# Antibody variants against a strand-rich face of NapD

The surface covered by this antibody Fv was made mostly of β-strands, with small nonpolar side chains lying among aromatic, polar and charged ones. It belonged to the chaperone NapD from Aeromonadaceae. All structures and outcomes here were computed predictions, with no binding measurement behind them.

Target sequence, possibly one domain of the protein: MTEHEWHVASLVVYCRPEHMQAAMDAITRLEGVEVPVSSDQGKLVVAIEGPSKRGVVDAIDRIALLDGILSTTLIYHEFAELEAGEEQQ

Starting design: VH: EVQLVQSGAEVKKPGASVKVSCKASGYGFTDYDMHWVRQAPGQGLEWIGGILIKLDMAIYRRKFQGRVTMTADTSTSTVYMELSSLRSEDTAVYYCARYRKRAYDYWGQGTLVTVSS VL: DVQVTQSPSSLSASVGDRVTITCRSSQSLTASNGISYLSWYLHKPGKAPQLLIYEGSNRASGVPDRFSGSGSGTDFTLTISSLQPEDFATYYCMQSYLFKYTFGQGTKVEIK

In silico complex, binder last:
Amino acid sequence: MTEHEWHVASLVVYCRPEHMQAAMDAITRLEGVEVPVSSDQGKLVVAIEGPSKRGVVDAIDRIALLDGILSTTLIYHEFAELEAGEEQQ
Amino acid sequence: EVQLVQSGAEVKKPGASVKVSCKASGYGFTDYDMHWVRQAPGQGLEWIGGILIKLDMAIYRRKFQGRVTMTADTSTSTVYMELSSLRSEDTAVYYCARYRKRAYDYWGQGTLVTVSS
Amino acid sequence: DVQVTQSPSSLSASVGDRVTITCRSSQSLTASNGISYLSWYLHKPGKAPQLLIYEGSNRASGVPDRFSGSGSGTDFTLTISSLQPEDFATYYCMQSYLFKYTFGQGTKVEIK
Repeated sequence: MTEHEWHVASLVVYCRPEHMQAAMDAITRLEGVEVPVSSDQGKLVVAIEGPSKRGVVDAIDRIALLDGILSTTLIYHEFAELEAGEEQQ
Repeated sequence: EVQLVQSGAEVKKPGASVKVSCKASGYGFTDYDMHWVRQAPGQGLEWIGGILIKLDMAIYRRKFQGRVTMTADTSTSTVYMELSSLRSEDTAVYYCARYRKRAYDYWGQGTLVTVSS
Repeated sequence: DVQVTQSPSSLSASVGDRVTITCRSSQSLTASNGISYLSWYLHKPGKAPQLLIYEGSNRASGVPDRFSGSGSGTDFTLTISSLQPEDFATYYCMQSYLFKYTFGQGTKVEIK
């Protein structure tokens, strides 16, 4: 059967609360990107998927450069794509 | 050893709320997320939601959005699930489960919640 | 949303039989690093579910080697190589893709 290349990542994104709505709007306009949950305190959980690893990495980089973004951190225990060489047990 | 111990069975009337607890031991409480899964009589397993404990954020199945709240108390290593506006269809056994390696490796013993008039 | 469908809904088998249960997803659950976002569980009335297989094919700790998981992409299989009396139960697959967690409808395995 044909196997599709499909790449996934998730991150927690910290942003200034006053920039949060604009950041969420910009993030959700990115292809293959969703915000499953956010908090009033500027924490966003962001899910990214796409047909290429470069596309996923590029999306992460674009998010990190948005106005008001303080940091981005991969959520390793939810997704393993960018940590493929670190299998446990 | 990892253990998840849930609070006891509850009987509620329609329109009420229920809060079920799940006390974790045997591992670093904030190292893994906790999810809630239920089974109504004669039905399959149904995911309700999960709490990302380290982040203090919860994600809910859309059908429960607005009726469910999941919280964690790191000082007691306990997660809570509160379901409001109960209906008879909410009668089920409710399980907490530790989420690790994209699966549920440990489960609580289950809490029967019965919603009846 | 990602849907998963199990087949069959129920089956009857004898002790010693080979049993095969399938789980089919509406989209691929396998990332390019080979990790599959699919797990299998055993559930008996009155007991908590028990993890059998994680990430498509990895046997959980303490699970007998008669249980195996296989498949990738959209099609996954749980195999019980020689059914034992304690194996009658309902079996569930679960997908855990992108914060959307969905169980299959279950497969009831009954001993003849």

Residues were numbered sequentially along each chain, not by an antibody scheme. Each step mutated the best design so far, called the baseline, and was compared with it.

## 1. Light-chain Tyr37Leu

Tyr37, in CDR-L1, rested against target Val8. The calculation strongly disfavored leucine and could not place the variant reliably on NapD. A shorter, branched side chain probably could not supply the reach and flat face of an aromatic ring. Tyrosine stayed.

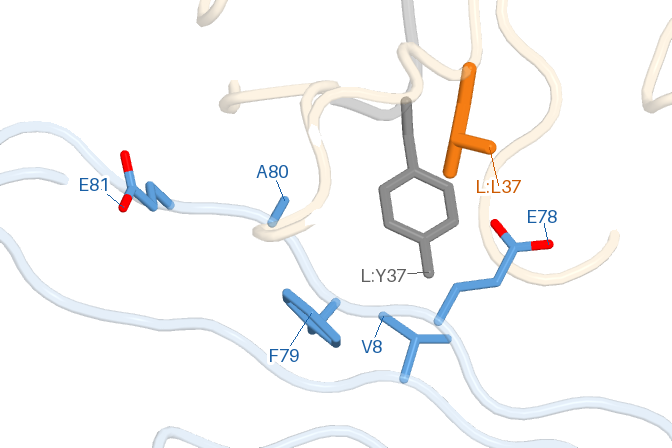
Light-chain Tyr37Leu, with the old side chain in gray, the new one in orange, and target Val8, Glu78, Phe79, Ala80 and Glu81 in blue. These views use one predicted model apiece and draw its polar contacts as dashes; a bond that most other predictions lack is treated as absent in the text.

## 2. Heavy-chain Leu55Phe

In CDR-H2, Leu55 touched target Val12 and made a backbone hydrogen bond with target Lys43. Phenylalanine was favored and entered the baseline.

It kept both interactions and also reached target Thr73 and Ile75, suggesting that the larger ring covered nonpolar strand surface that leucine had left open. Elsewhere, heavy-chain Tyr99 gained contact with target His77 and a hydrogen bond to Glu78, while light-chain Ser32 and Tyr37 lost their packing against target His7 and Val8, respectively.

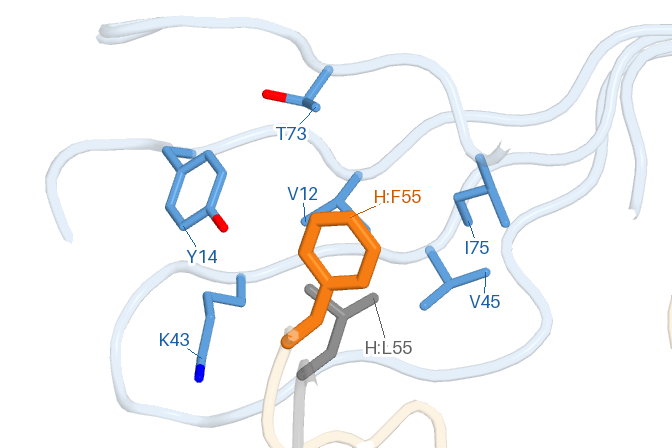
Heavy-chain Leu55Phe among target Val12, Tyr14, Lys43, Thr73 and Ile75.

## 3. Heavy-chain Arg102Gln

Arg102 of CDR-H3 formed a hydrogen bond to the backbone of target Phe79. The calculation was essentially indifferent to glutamine, so arginine remained.

Gln102 only grazed target His77 and Glu78. Light-chain Tyr37 recovered its contact with target Val8, while light-chain Asn33 lost a hydrogen bond to the backbone of target Ala80. The gain and losses may have roughly cancelled.

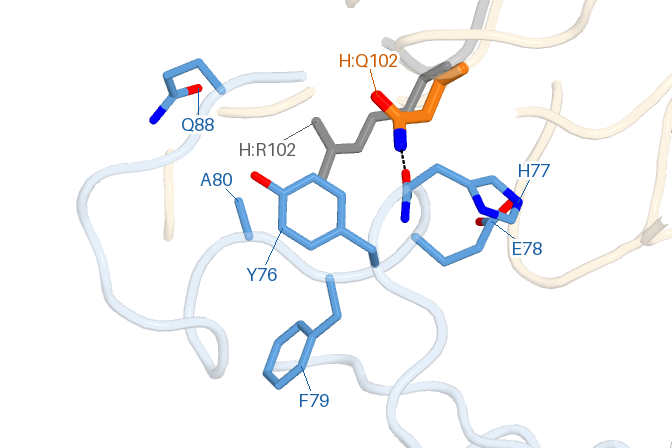
Heavy-chain Arg102Gln beside the target stretch from Tyr76 to Ala80.

## 4. Heavy-chain Ala58Thr + Ile59Glu

Both CDR-H2 residues lay near target Val37, with Ile59 pressed against it and Ala58 just brushing it. The pair was strongly disfavored and was dropped.

No dependable model of the complex emerged. Putting a carboxylate against valine plausibly cost both hydrophobic contact and hydration, but the branched threonine could also have disturbed the loop, and neither mutation was tried alone.

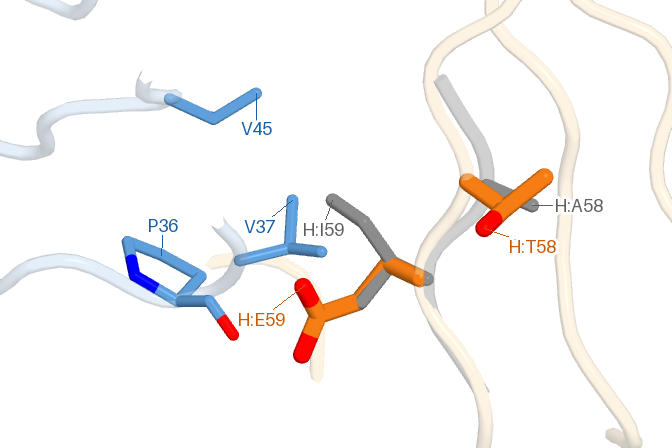
Heavy-chain Ala58Thr + Ile59Glu laid onto the baseline pose, near target Pro36, Val37 and Val45.

## 5. Heavy-chain Phe55Met

Phe55 covered target Val12, Thr73 and Ile75 and held the backbone hydrogen bond with Lys43. Methionine was disfavored by a wide margin, and phenylalanine was retained.

The variant's position on NapD was uncertain. Since both leucine and phenylalanine had given a defined interface, hydrophobicity alone seemed insufficient. A slender, flexible chain may have fitted this patch less well than a branched or ring-shaped one.

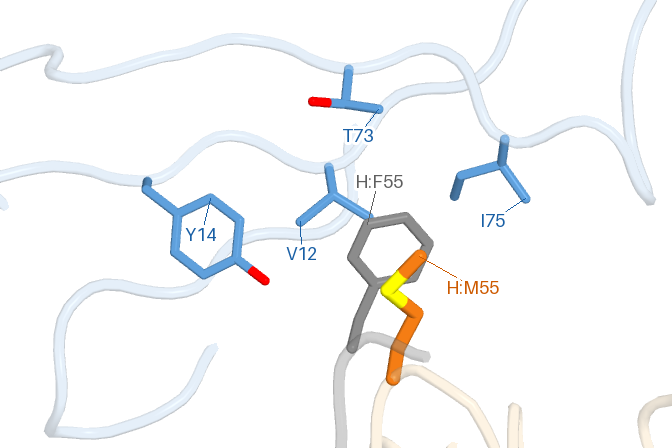
Heavy-chain Phe55Met with target Val12, Tyr14, Thr73 and Ile75.

## 6. Light-chain Tyr37Phe

In this baseline, Tyr37 made only glancing contact with target Val8, Glu78, Phe79 and Ala80. Removing its hydroxyl was neither favored nor disfavored, and the baseline stood.

Phe37 settled against target Val8 and Tyr76. Target Tyr76 also gained contact with heavy-chain Arg102 and a hydrogen bond with light-chain Asn33, and light-chain Ser32 leaned on target His7 again. However, heavy-chain Asp33 and Tyr99 lost their interactions with the target's His77–Glu78 segment. One set of contacts had apparently been traded for another of similar worth.

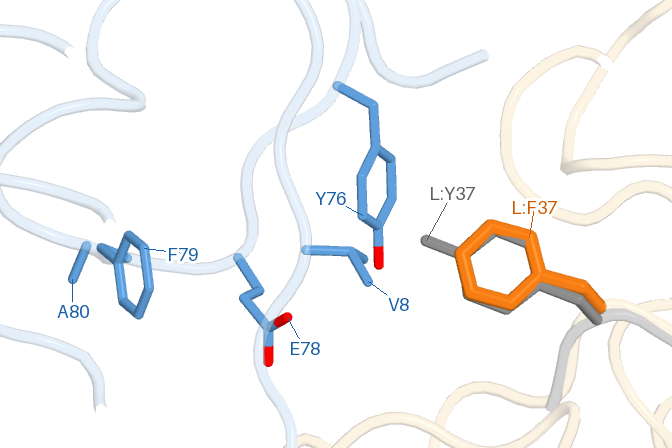
Light-chain Tyr37Phe near target Val8, Tyr76, Glu78, Phe79 and Ala80.

## 7. Heavy-chain Asp56Tyr + light-chain Leu98Val

Heavy-chain Asp56, in CDR-H2, scarcely reached target Lys43, whereas light-chain Leu98, in CDR-L3, sat against target Val8 and Glu49. The calculation heavily disfavored the combination, which was discarded.

There was no trustworthy pose to inspect. Valine may have been too short to replace leucine, or tyrosine may have added awkward bulk while removing a negative charge near the target lysine. The two effects could not be separated.

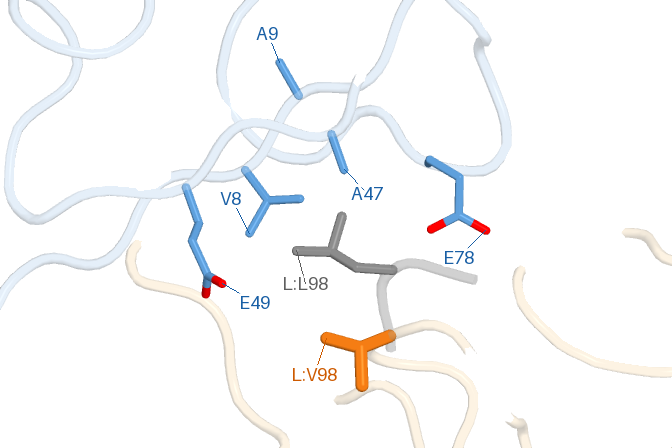
Light-chain Leu98Val laid onto the baseline pose, with target Val8, Ala9, Ala47 and Glu49.

## 8. Light-chain Leu98His

Leu98, still against target Val8 and Glu49, was next mutated by itself. Histidine was strongly disfavored, leaving leucine in place. Although the complex could not be modelled with confidence, a flat, polar imidazole was probably a poor substitute for aliphatic packing beside the target valine.

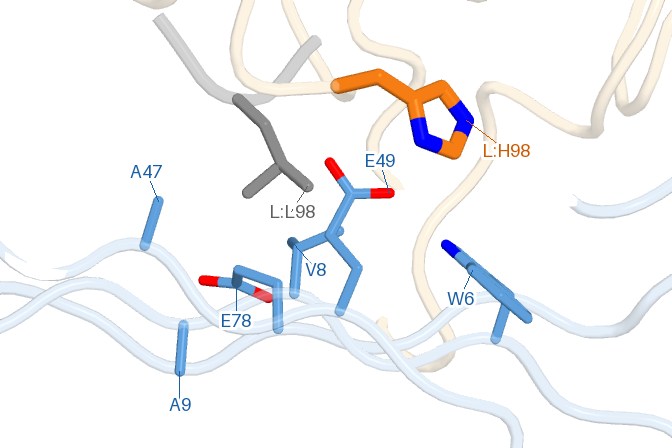
Light-chain Leu98His among target Trp6, Val8, Ala47 and Glu49.

## 9. Light-chain Lys100His

Lys100 of CDR-L3 formed a salt bridge with target Glu34. The calculation disfavored histidine by a large margin, and lysine was kept.

His100 found no lasting partner on NapD. Light-chain Asn33 also lost its hydrogen bond to target Ala80, and light-chain Leu98 its contact with target Glu49. Being shorter and mostly uncharged at neutral pH, histidine likely could not sustain the ion pair.

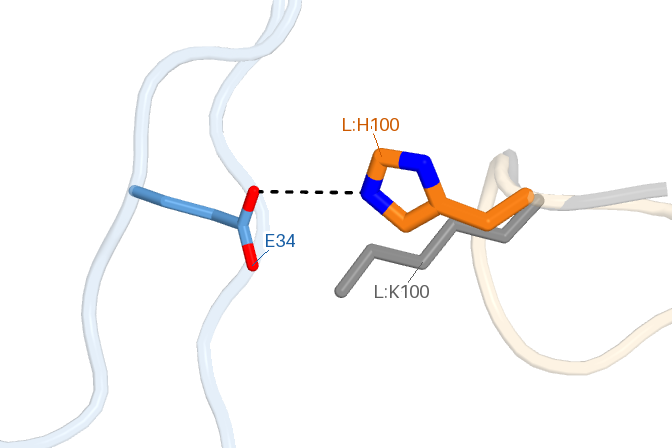
Light-chain Lys100His and target Glu34.

## 10. Light-chain Tyr97Asn

Tyr97, also in CDR-L3, hydrogen-bonded to target Trp6 and Glu49 while lying against Val8 and Glu49. Asparagine was heavily disfavored and was not carried forward.

Asn97 hardly reached target Val8 and Glu49, and the antibody shifted. Heavy-chain Ile59 met target Pro36 and light-chain Ser32 bonded to target His7, but hydrogen bonds to target His77, Glu78 and Ala80 disappeared. Tyrosine seemed to fix the orientation by combining a ring with a far-reaching hydroxyl, which a short amide could not do.

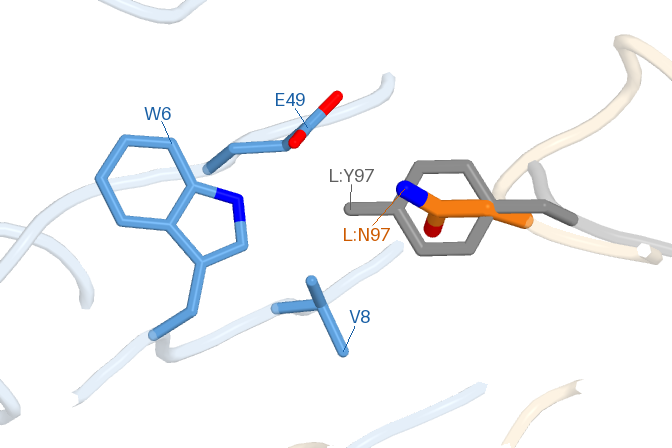
Light-chain Tyr97Asn beside target Trp6, Val8 and Glu49.

## 11. Light-chain Ala31Val

Ala31 of CDR-L1 had only faint contact with target Trp6, Ala80 and Glu81. The calculation favored valine, and this variant became the baseline.

Val31 nestled against target Trp6, Val8 and Glu78, its extra methyl groups probably filling space that alanine could not. Light-chain Tyr37 gained a hydrogen bond to target Glu78. Heavy-chain Asp33 and Tyr99 let go of the target's His77–Glu78 segment, suggesting that those contacts were replaceable.

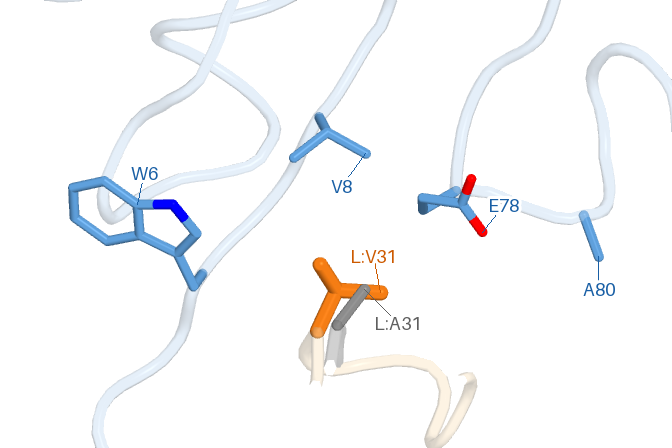
Light-chain Ala31Val with target Trp6, Val8, Glu78 and Ala80.

## 12. Heavy-chain Arg102Gln + light-chain Tyr37Phe

Both residues now engaged target Glu78, heavy-chain Arg102 through a salt bridge and light-chain Tyr37 through packing and a hydrogen bond. The double mutation was favored and was adopted as the baseline.

Both new side chains lay against target Tyr76, and the phenylalanine also reached target Val8. Covering these residues may have been worth more than polar bonds to a glutamate that water could also satisfy. Each mutation alone had been neutral in steps 3 and 6, before light-chain Val31 was present, so the gain could have depended on their pairing, on that valine, or on both.

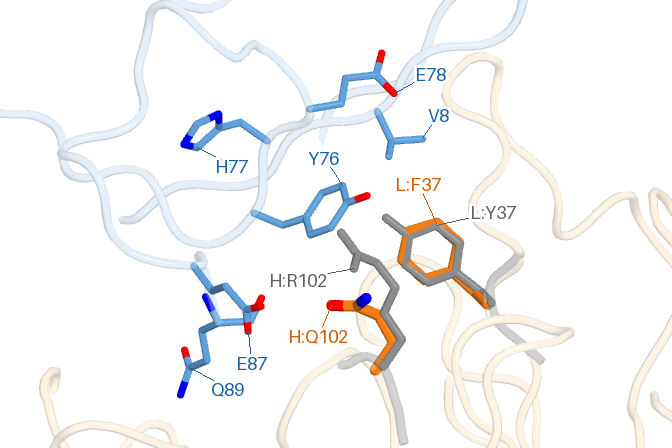
Heavy-chain Arg102Gln + light-chain Tyr37Phe around target Val8, Tyr76, His77 and Glu78.

## 13. Light-chain Phe99Met

From CDR-L3, Phe99 spanned target Ser10, Pro36, Val45 and Ala47. Methionine was disfavored, so the ring stayed. Of those partners, Met99 retained only Pro36, which suggested that a broad, rigid side chain was needed to bridge this loop residue and the nearby strands.

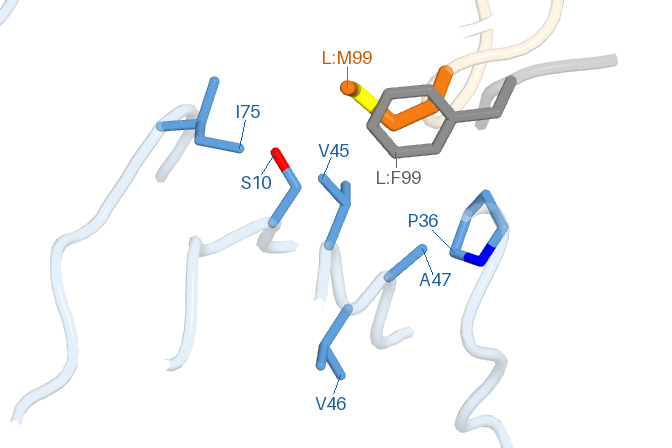
Light-chain Phe99Met among target Ser10, Pro36, Val45 and Ala47.

## 14. Heavy-chain Asp33Leu + light-chain Thr30Val

Heavy-chain Asp33, in CDR-H1, had no persistent target partner by this point, and light-chain Thr30, in CDR-L1, merely skimmed target Trp6. The calculation disfavored the pair, and neither mutation was kept.

The leucine likewise found no stable partner, and the valine stayed at the fringe of target Trp6. The contacts did not explain the result.

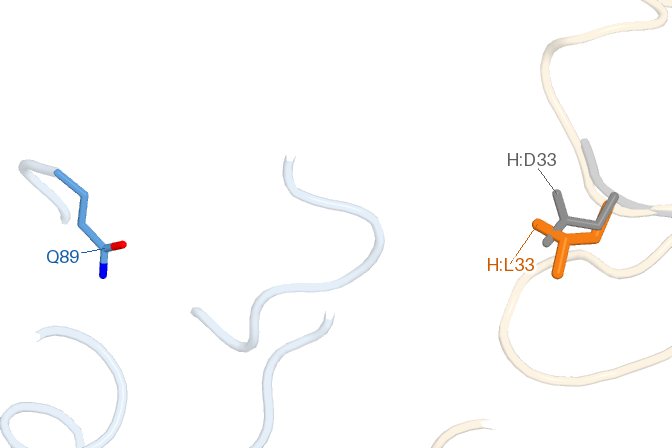
Heavy-chain Asp33Leu with target Gln89.

## 15. Light-chain Ser32Asn

Ser32 of CDR-L1 was hydrogen-bonded to the backbone of target Trp6, partly through its own backbone. Asparagine made no appreciable difference to the calculation, and serine remained.

Asn32 kept the backbone-to-backbone bond and exchanged the other for contact with target His7. The main-chain pairing, available to either residue, probably mattered more than the side chain.

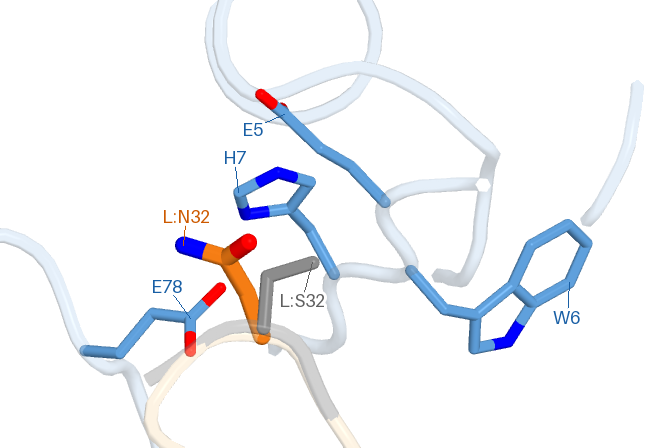
Light-chain Ser32Asn near target Glu5, Trp6, His7 and Glu78.

## 16. Heavy-chain Met57Ile

Met57 of CDR-H2 lay across target Val37, Ser38, Lys43 and Val45. The calculation showed no clear preference, leaving methionine in the baseline.

Ile57 touched the same residues, and heavy-chain Asp56 added a backbone hydrogen bond with target Lys43 without evident benefit. This site appeared to accept nonpolar side chains of similar volume but different shape.

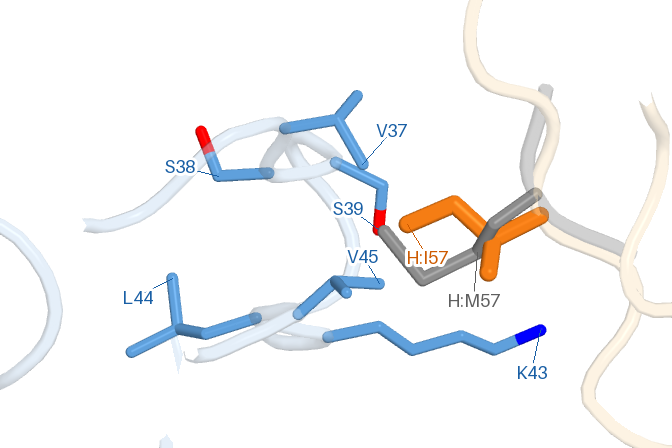
Heavy-chain Met57Ile with target Val37, Ser38, Lys43 and Val45.

## 17. Heavy-chain Asp33Ser + light-chain Phe99Leu

Heavy-chain Asp33 still lacked a consistent partner, while light-chain Phe99 covered target Ser10, Pro36, Val45 and Ala47. Together the mutations were disfavored, and the baseline was unchanged.

The serine only brushed target Gln89, and the leucine held just target Ser10. Loss of the ring's coverage was a likely cause, in keeping with step 13, though a contribution from the serine could not be excluded.

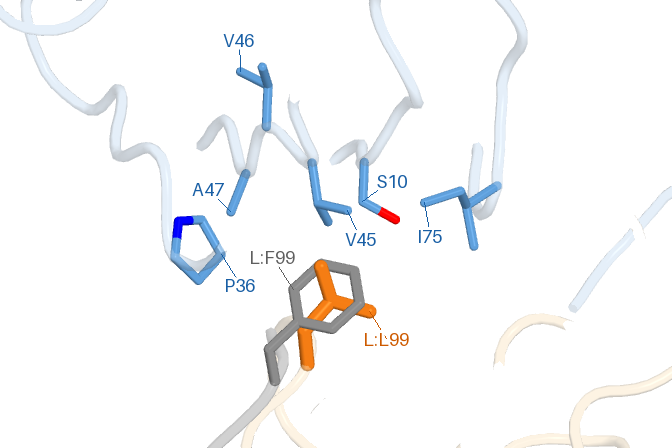
Light-chain Phe99Leu beside target Ser10, Pro36, Val45 and Ala47.

## 18. Light-chain Ser32Thr

Ser32, bonded as before to the backbone of target Trp6, was replaced by threonine. The mutation was neither favored nor disfavored and was not adopted. Thr32 preserved the hydrogen bonding and added contact with target His7, again suggesting that the side chain could vary modestly while the backbones stayed paired.

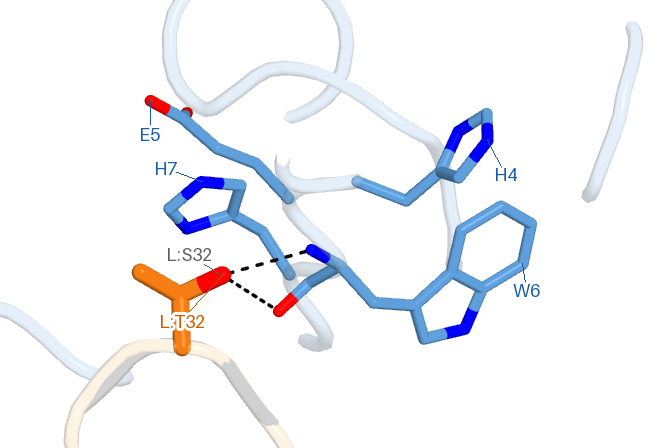
Light-chain Ser32Thr alongside target His4, Glu5, Trp6 and His7.

## The resulting design

The best design overall came from step 12: VH: EVQLVQSGAEVKKPGASVKVSCKASGYGFTDYDMHWVRQAPGQGLEWIGGILIKFDMAIYRRKFQGRVTMTADTSTSTVYMELSSLRSEDTAVYYCARYRKQAYDYWGQGTLVTVSS VL: DVQVTQSPSSLSASVGDRVTITCRSSQSLTVSNGISFLSWYLHKPGKAPQLLIYEGSNRASGVPDRFSGSGSGTDFTLTISSLQPEDFATYYCMQSYLFKYTFGQGTKVEIK

It carried heavy-chain Leu55Phe + Arg102Gln and light-chain Ala31Val + Tyr37Phe. The calculation strongly favored it over the start and modelled its interface with confidence.

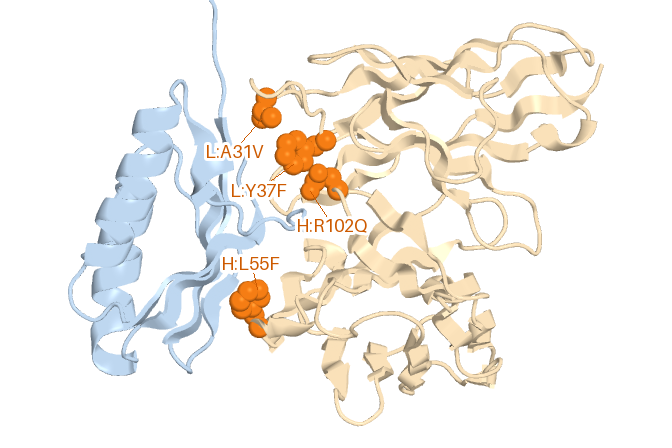
The whole final complex, with NapD in pale blue, the antibody in pale orange, and side chains that differ from the start as orange spheres.

## What the predictions favored against NapD

The predictions favored well-fitted nonpolar coverage of the strands. On the heavy chain, this meant phenylalanine at 55 over target Val12, Tyr14, Thr73 and Ile75, methionine or isoleucine at 57, and isoleucine at 59 against target Val37.

On the light chain, Val31, an aromatic residue at 37, Tyr97 and Leu98 surrounded target Val8, with the tyrosine also bonding to target Trp6 and Glu49. Light-chain Phe99 supplied a broad ring over target Val45 and Ala47. With light-chain Val31 present, light-chain Phe37 and heavy-chain Gln102 were favored jointly against target Tyr76.

Light-chain position 32 accepted serine, threonine or asparagine, all of which kept the backbone pairing with target Trp6. Lysine was much preferred to histidine at light-chain 100, although its salt bridge to target Glu34 was not among the final model's contacts.

The predictions argued against giving up the rings at heavy-chain 55 or light-chain 37, 97 and 99, and against a polar ring at light-chain 98. Less certainly, because the evidence came from paired mutations, they also discouraged a charge at heavy-chain 59 and a shorter side chain at light-chain 98.